Side-chain changes in a minibinder directed at sporulation protein F

The target was stage 0 sporulation protein F from Virgibacillus.

Target sequence: MAGRILIVDDQPGIRMLLTDVLADQGYEVITAQTGTEALEKIRMENFHLIILDYQLPLLSGKEILHKLEEEQFEIPAILMSGLVENIKRKEINYQYLKEVLGKPFSIHKVIELVAQIVSD

Starting binder sequence: NLEEEEESYLNLAQIIDLAILAFEDGEESEEEVLEIEREAFEEHPIVSEKTKKKLAKIVEEVFEEARQ

Computed backbone of the complex, before any changes:
């Protein structure tokens, strides 16, 4: 059974890479480049997983997750965070945040993590 | 092996993303980005030509958007 995944990243190379890798695993992949675009899609569509970058234009990944908590969404999320941000799970107010994934990340680890989250 | 291919793809994607950022910040011209792209593609032979074409298309779309 294929899952539907939203990828939120303003970096086109990484966005394409994640799309290619996860589509090859059989998932339906939808993308957004900004937090506003992501929220619009989350409100209009159903997703089994959201993978979002912390550093996004205008509205950060943290702010997106806090809005999802406020709006009572129950969608699993993975937050991607770089070394400069050094974000800890405890700093994010979203009860369905499953993992904070550091950049640079292992593609193999992303595939395994996504499969684990979407399978349940 | 599979890990080497995945690592090369990630590295190449990151180089392209940094070049795009430098272009959008006004630090690199279109010509300078294309030079970076060409060198990066040569340095990552494990990455397929199909993938390199997709990355090159992304770069061109960034240029087109900037011209508007």

All structures and effects on binding described here were predicted by computation, and none was measured experimentally.

The first mutant had isoleucine in place of Leu10 and glutamate in place of Asp17 in the binder's first helix, with valine for Leu55 and leucine for Ile58 in its third. Leu10 had contacted target Leu17 and Phe105, Asp17 had hydrogen-bonded to the backbone of target Gly13 and Ile14, and the other two had rested on target Met16. The mutant was far inferior to the starting design by the score and had no reliable placement. Glutamate may have been too long for those backbone bonds.

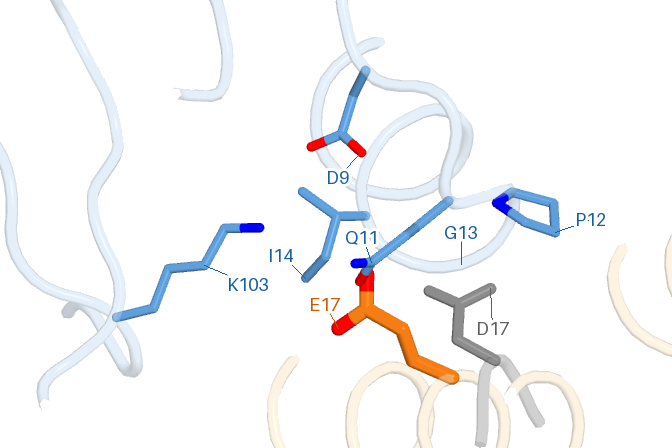
Glutamate in place of binder Asp17 near target Gly13 and Ile14, with the old side chain gray, the new one orange and target residues blue. Dashes in these pictures mark polar contacts in a single prediction; a bond that most other predictions lack is treated as absent in the text.

Next, alanine replaced binder Glu6, which lay against target Ile107, and tyrosine replaced Glu7, which had no stable partner. The pair was predicted to be severely damaging. No dependable complex emerged, and the contacts offered no explanation.

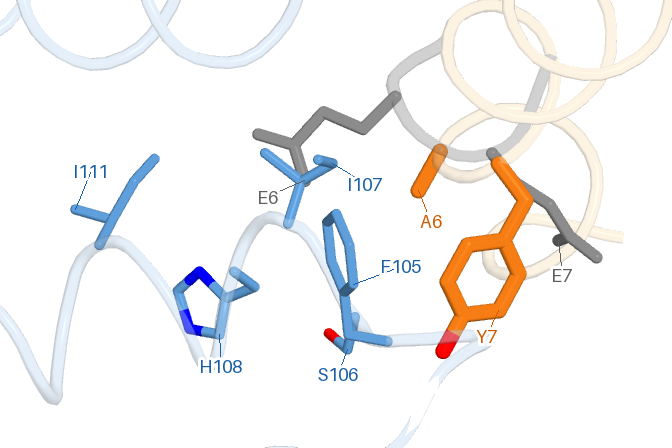
Alanine for Glu6 and tyrosine for Glu7, superposed on the earlier pose beside target Phe105 to His108.

Serine in place of Glu6, valine in place of Leu10 and asparagine in place of Asp17 altered the residues facing target Ile107, Phe105 and Gly13, respectively. By the score, this mutant was inferior. The binder lay differently, with Val10 on target His108 and Ile111 and Asn17 bonded to the backbone of target Phe105, suggesting that its original anchor had been released.

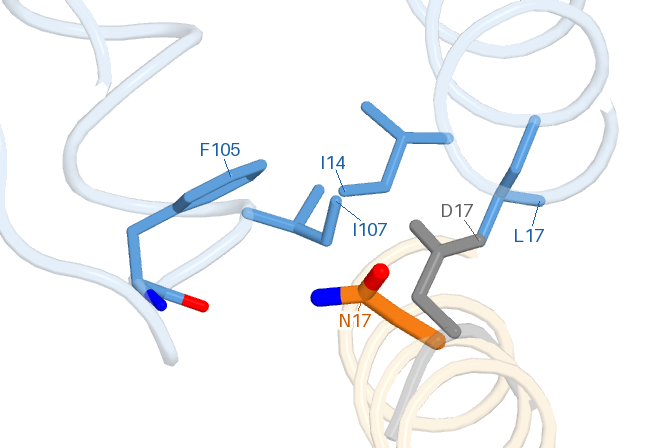
Asparagine for Asp17 near target Leu17, Phe105 and Ile107, with the old binder superposed on the new pose.

Binder Tyr9, which covered target Met16 and Leu17 and hydrogen-bonded to target Asp20, was then changed to proline. Asparagine replaced Gln14, which grazed target Ile14 and Pro104, and valine replaced Leu55 on target Met16. Heavy damage was predicted, and the binder's position became uncertain. Shrinking several interface residues together may have removed too much surface.

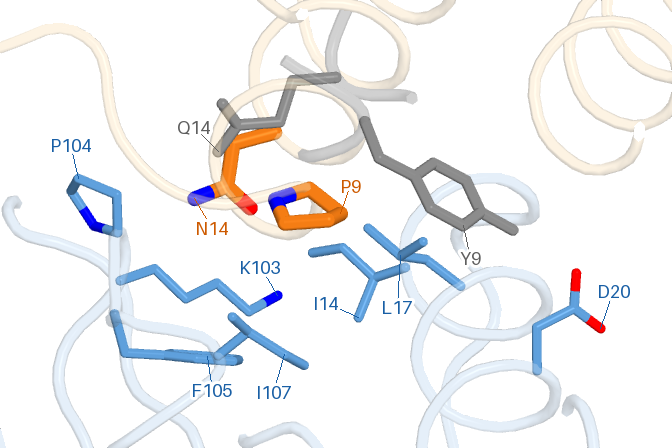
Proline for Tyr9 and asparagine for Gln14, with target Ile14, Leu17, Asp20 and Pro104.

Another mutant combined tyrosine in place of the unengaged Glu7 with valine in place of Leu10, the neighbor of target Leu17 and Phe105. It was superior by the score and became the best design so far. Tyr7 lay along the target loop from Pro104 to Ser106, and Val10 met Pro104 and Phe105. Binder Lys50 gained a salt bridge to target Asp20, while Tyr9 lost Asp20 and Met16. Because Tyr7 had fared badly alongside Ala6 and Leu10, the smaller valine may have let its ring settle on the loop.

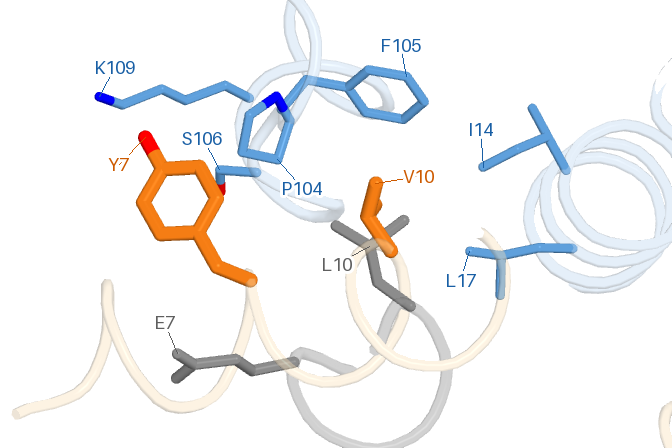
Valine for Leu10 and tyrosine for Glu7, with target Pro104, Phe105 and Ser106.

On this background, alanine replaced Glu6, now hydrogen-bonded to target Ser106 and His108, and aspartate replaced Leu18, which had no lasting contact. Arginine took the place of Lys50, paired with target Asp20, and valine that of Ile58, on target Pro12 and Met16. The set was predicted to be advantageous and was carried forward. Ala6 rested on target Ser106, Asp18 brushed target Gln11, and Arg50 and Val58 kept their predecessors' partners. Binder Ile20 reached target Pro12 and Leu55 reached target Gly13, so smaller side chains perhaps allowed closer seating, although no change was isolated.

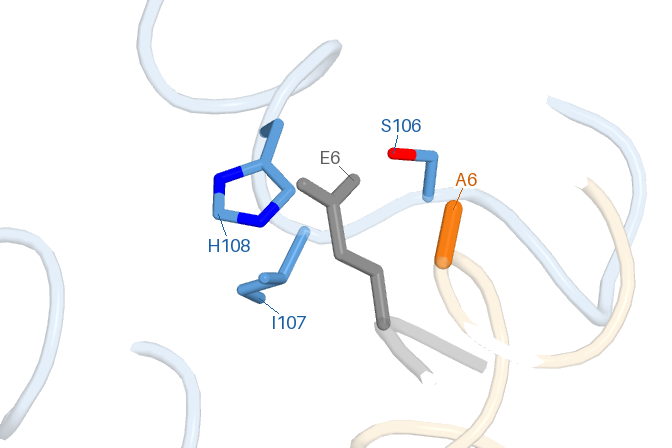
Alanine for Glu6 beside target Ser106, Ile107 and His108.

Tryptophan in place of Tyr7, leucine in place of Tyr9 and tyrosine in place of Lys54 changed residues touching the target's Pro104 loop, Leu17 and Asp20, respectively. The mutant fell far below the best design so far by the score. It could not be positioned with confidence, possibly because the larger ring fitted poorly or because the Lys54 salt bridge was removed.

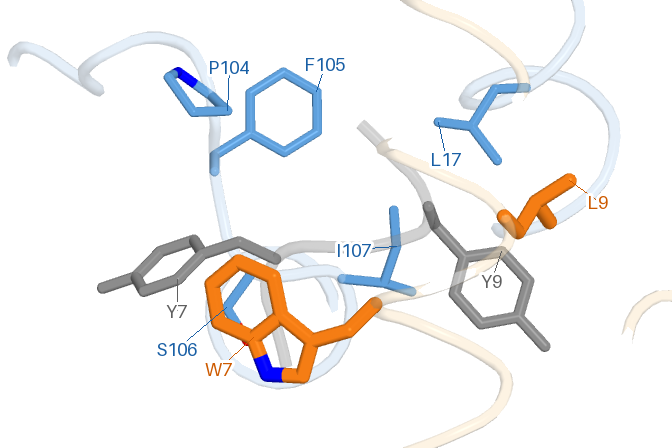
Tryptophan for Tyr7 and leucine for Tyr9, with target Leu17 and Pro104 to Ile107.

Leucine was then put in place of Ala13, which sat against target Ile14, and methionine in place of Arg50, the partner of target Asp20. Tyrosine replaced Asp18 and asparagine replaced Thr51, both only lightly engaged. These changes were predicted to be very damaging and left no settled arrangement. Crowding at binder position 13 and loss of the charge pair were both plausible causes.

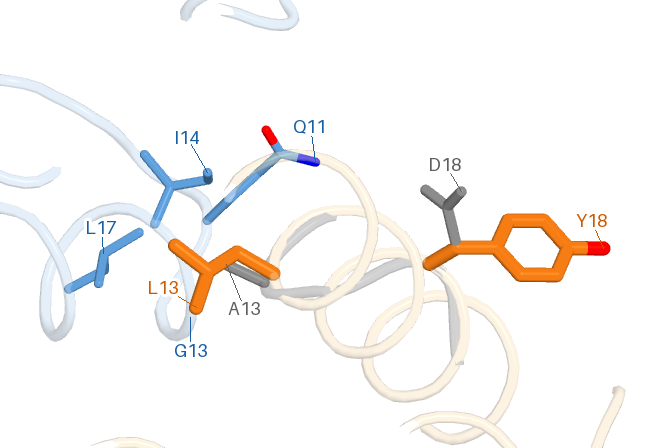
Leucine for Ala13 and tyrosine for Asp18, superposed on the earlier pose near target Gln11, Gly13 and Ile14.

In the third helix, leucine replaced Lys54, methionine replaced Leu55 and lysine replaced Val58. All had touched target Met16, with Lys54 also paired to target Asp20 and Val58 against target Pro12. The result was markedly inferior by the score, without a trustworthy pose. The changes probably mismatched the surface, taking a positive charge away from an acid and placing one on a nonpolar patch.

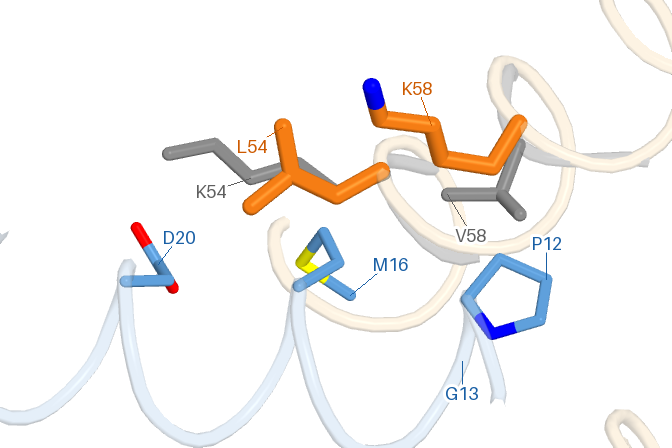
Lysine for Val58 and leucine for Lys54, superposed on the earlier pose by target Pro12, Met16 and Asp20.

The following mutant carried alanine in place of Tyr7 on the target's Pro104 loop, asparagine in place of Asp18 near target Gln11, and isoleucine in place of Val58 on target Pro12 and Met16. The predicted damage was large. Ala7 only skimmed target Phe105 and Ser106, and although Ile58 kept its partners, binder Ile20 and Leu55 lost Pro12 and Gly13 of the target. Both the missing ring and looser seating may have contributed.

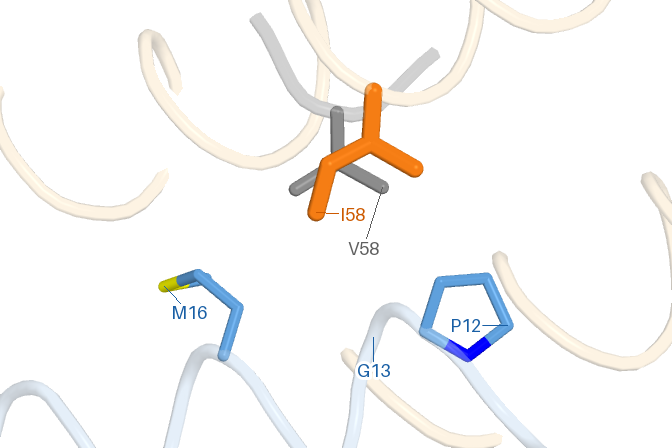
Isoleucine for Val58, with target Pro12, Gly13 and Met16.

Valine was tried in place of Asp17, leucine in place of Ile20 and asparagine in place of Arg50, residues that had engaged the target's Gly13 and Ile14 backbone, Pro12 and Asp20, respectively. The score placed this mutant far lower. The binder shifted, bringing Val17 onto target Leu17 and Ile107 and Leu20 onto target Gly13, while Asn50 had no stable partner. Losing polar anchors at both sites likely allowed the movement.

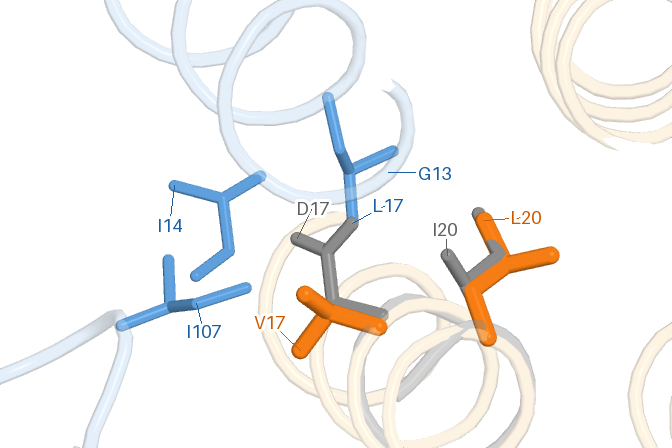
Valine for Asp17 and leucine for Ile20 near target Gly13, Leu17 and Ile107, with the old binder superposed on the new pose.

Three conservative changes followed: phenylalanine for Tyr7 on the target's Pro104 loop, glutamate for Asp17 at target Gly13 and Ile14, and methionine for Leu55 on target Gly13 and Met16. Together they were predicted to be highly damaging, and no credible pose resulted. Glutamate preserved the charge, so reach may also have mattered at binder position 17.

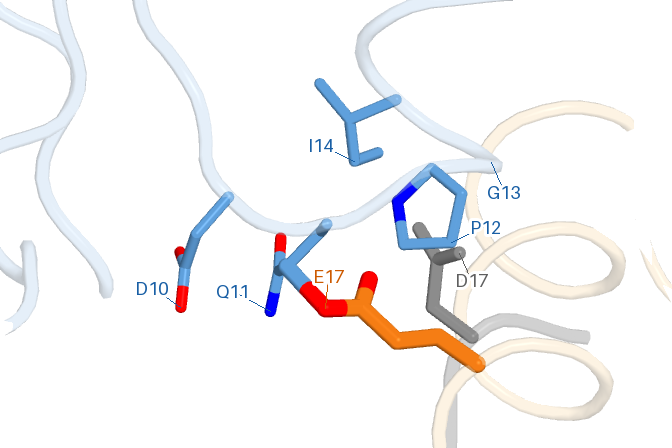
Glutamate for Asp17, with target Gln11 to Ile14.

Glutamate was restored in place of both Ala6 and Tyr7, which lay on the target loop around Ser106, and leucine replaced Gln14, which brushed target Ile14 and Lys103. This mutant proved inferior by the score. Glu6 met target Ile107 and Leu14 met target Ile14 and Pro104, but Glu7 found no partner and binder Arg50 lost its salt bridge. The added nonpolar contact apparently did not offset these losses.

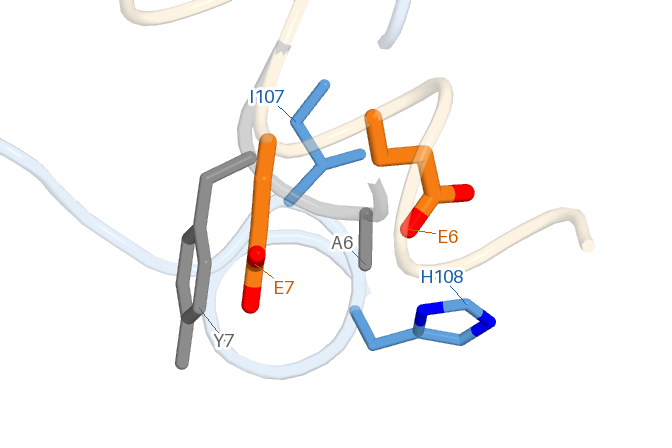
Glutamate for Ala6 and Tyr7 near target Ile107 and His108, with the old binder superposed on the new pose.

Proline then replaced Tyr9, which touched target Leu17, and isoleucine replaced Thr51, which grazed target Met16, Leu17 and Asp20. Arginine replaced the non-contacting Lys53. An advantage was predicted, making this the best design so far. Pro9 retained target Leu17, Ile51 pressed against target Leu17 and Asp20, and Arg53 stayed unengaged. Isoleucine plausibly improved the nonpolar packing, and proline may have cost less than before because Tyr9 had already lost its hydrogen bond.

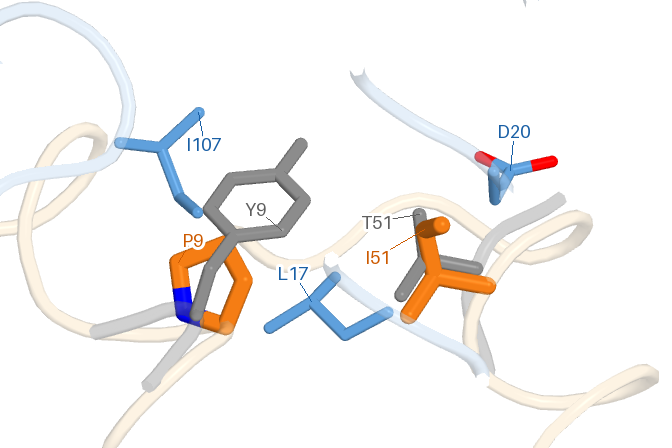
Isoleucine for Thr51 and proline for Tyr9, with target Leu17, Asp20 and Ile107.

Serine was introduced in place of Ala6, which touched target His108 and formed a backbone hydrogen bond with target Ile107. Asparagine replaced Asp17, still bonded to target Gly13 and Ile14, and leucine replaced Glu28, a loop residue without target contacts. By the score, the mutant was greatly inferior. Ser6 added hydrogen bonds to target Ser106 and His108, and Asn17 bonded to target Gln11 and Gly13 but no longer to Ile14. A neutral amide probably suited the backbone NH groups at the start of this target helix less well than a carboxylate.

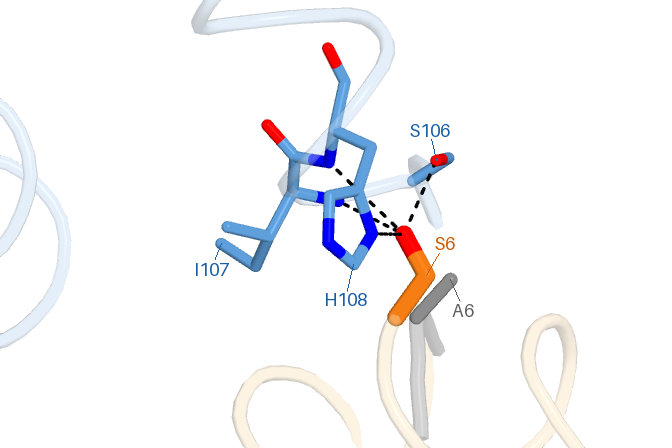
Serine for Ala6, with target Ser106, Ile107 and His108.

The next changes were serine for Tyr7 on the target's Pro104 loop, tyrosine for Ala13 against target Ile14, and isoleucine for Val58 on target Pro12 and Met16. Severe damage was predicted, with no reliable docking. A ring had been removed from a surface that seemed to suit it and another added where room was probably scarce.

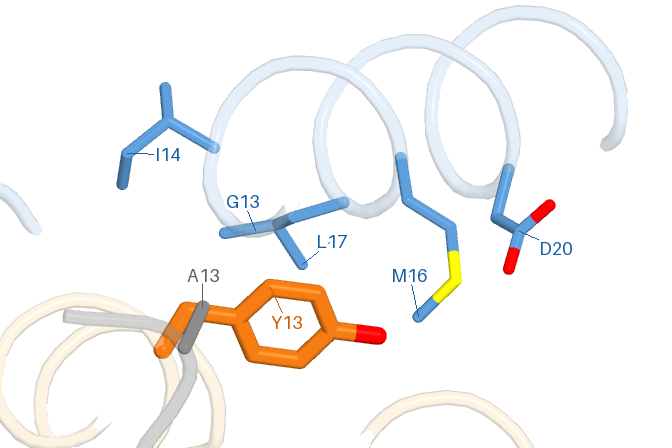
Tyrosine for Ala13, with target Gly13, Ile14 and Leu17.

Isoleucine took the place of Asn11, which lightly touched target Pro104, while phenylalanine replaced His44 and aspartate replaced Glu61, neither in steady contact with the target. Superior by the score, this mutant became the best design so far. Ile11 packed against target Pro104, and Ala6 regained target Ser106. A nonpolar side chain likely suited the proline ring, although Phe44 and Asp61, still unengaged, could have acted through the binder's fold.

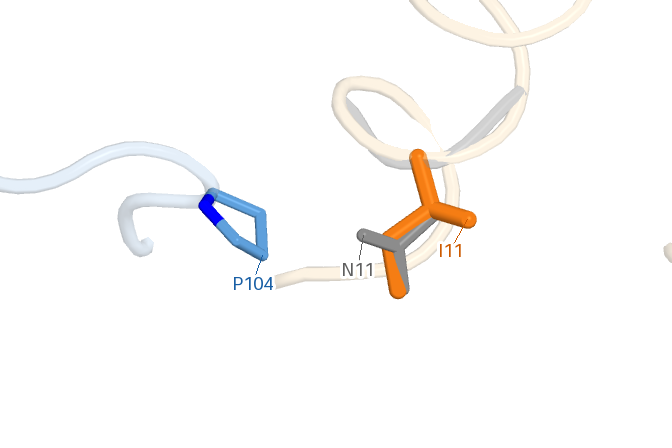
Isoleucine for Asn11 beside target Pro104.

Phenylalanine was again put in place of Tyr7 on the target's Pro104 loop, this time with lysine in place of Ala13, which lay on target Gly13 and Ile14. The pair was predicted to be strongly damaging and gave no dependable pose. Lysine probably crowded the site, though a role for the lost tyrosine hydroxyl could not be excluded.

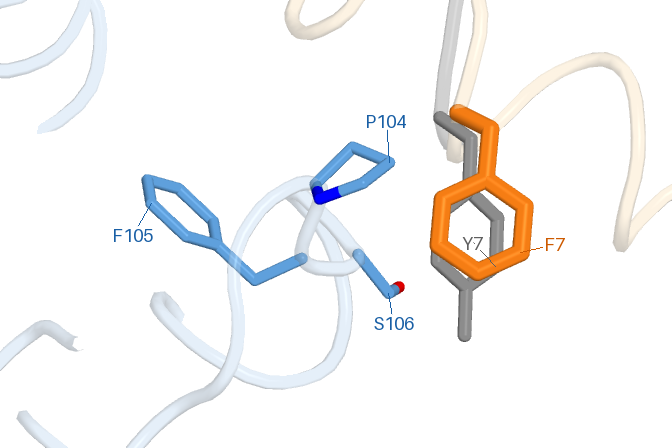
Phenylalanine for Tyr7, superposed on the earlier pose beside target Pro104, Phe105 and Ser106.

The best design overall was the mutant that introduced Ile11, Phe44 and Asp61. It was far superior to the starting design by the score, and its interface was predicted with confidence.

Final binder sequence: NLEEEAYSPVILAQIIDDAILAFEDGEESEEEVLEIEREAFEEFPIVSERIKRKLAKVVEDVFEEARQ

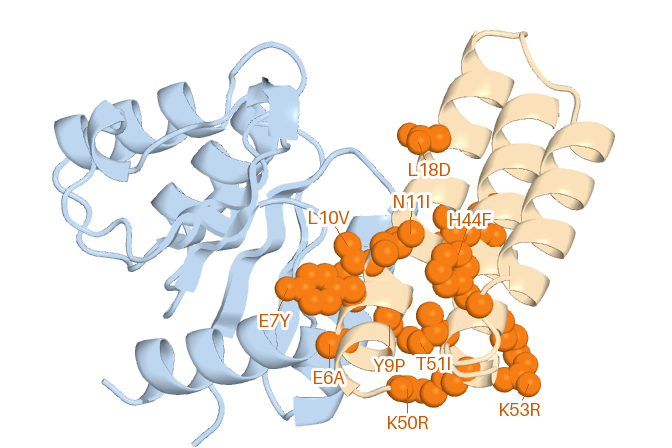
The final complex, with the target pale blue, the binder pale orange and side chains differing from the start as orange spheres.

Since changes always came in groups, the preferences at single positions remained inferences. In the binder's first helix, the predictions favored a short carboxylate, Asp17, against the backbone of target Gly13 and Ile14, with a small Ala13 beside it. Along the target stretch from Pro104 to His108, they favored aromatic Tyr7, compact Ala6 and Val10, and nonpolar Ile11. Target Pro12, Met16 and Leu17 were best matched by aliphatic residues, namely binder Pro9, Ile20, Ile51, Leu55 and Val58, and target Asp20 by the positive charges of Arg50 and Lys54. The predictions disfavored every mutant that replaced Asp17 or Leu55, enlarged Ala13, removed Tyr7 once it was established, or neutralized either partner of target Asp20, and extra hydrogen bonds from Ser6 did not rescue a binder lacking Asp17.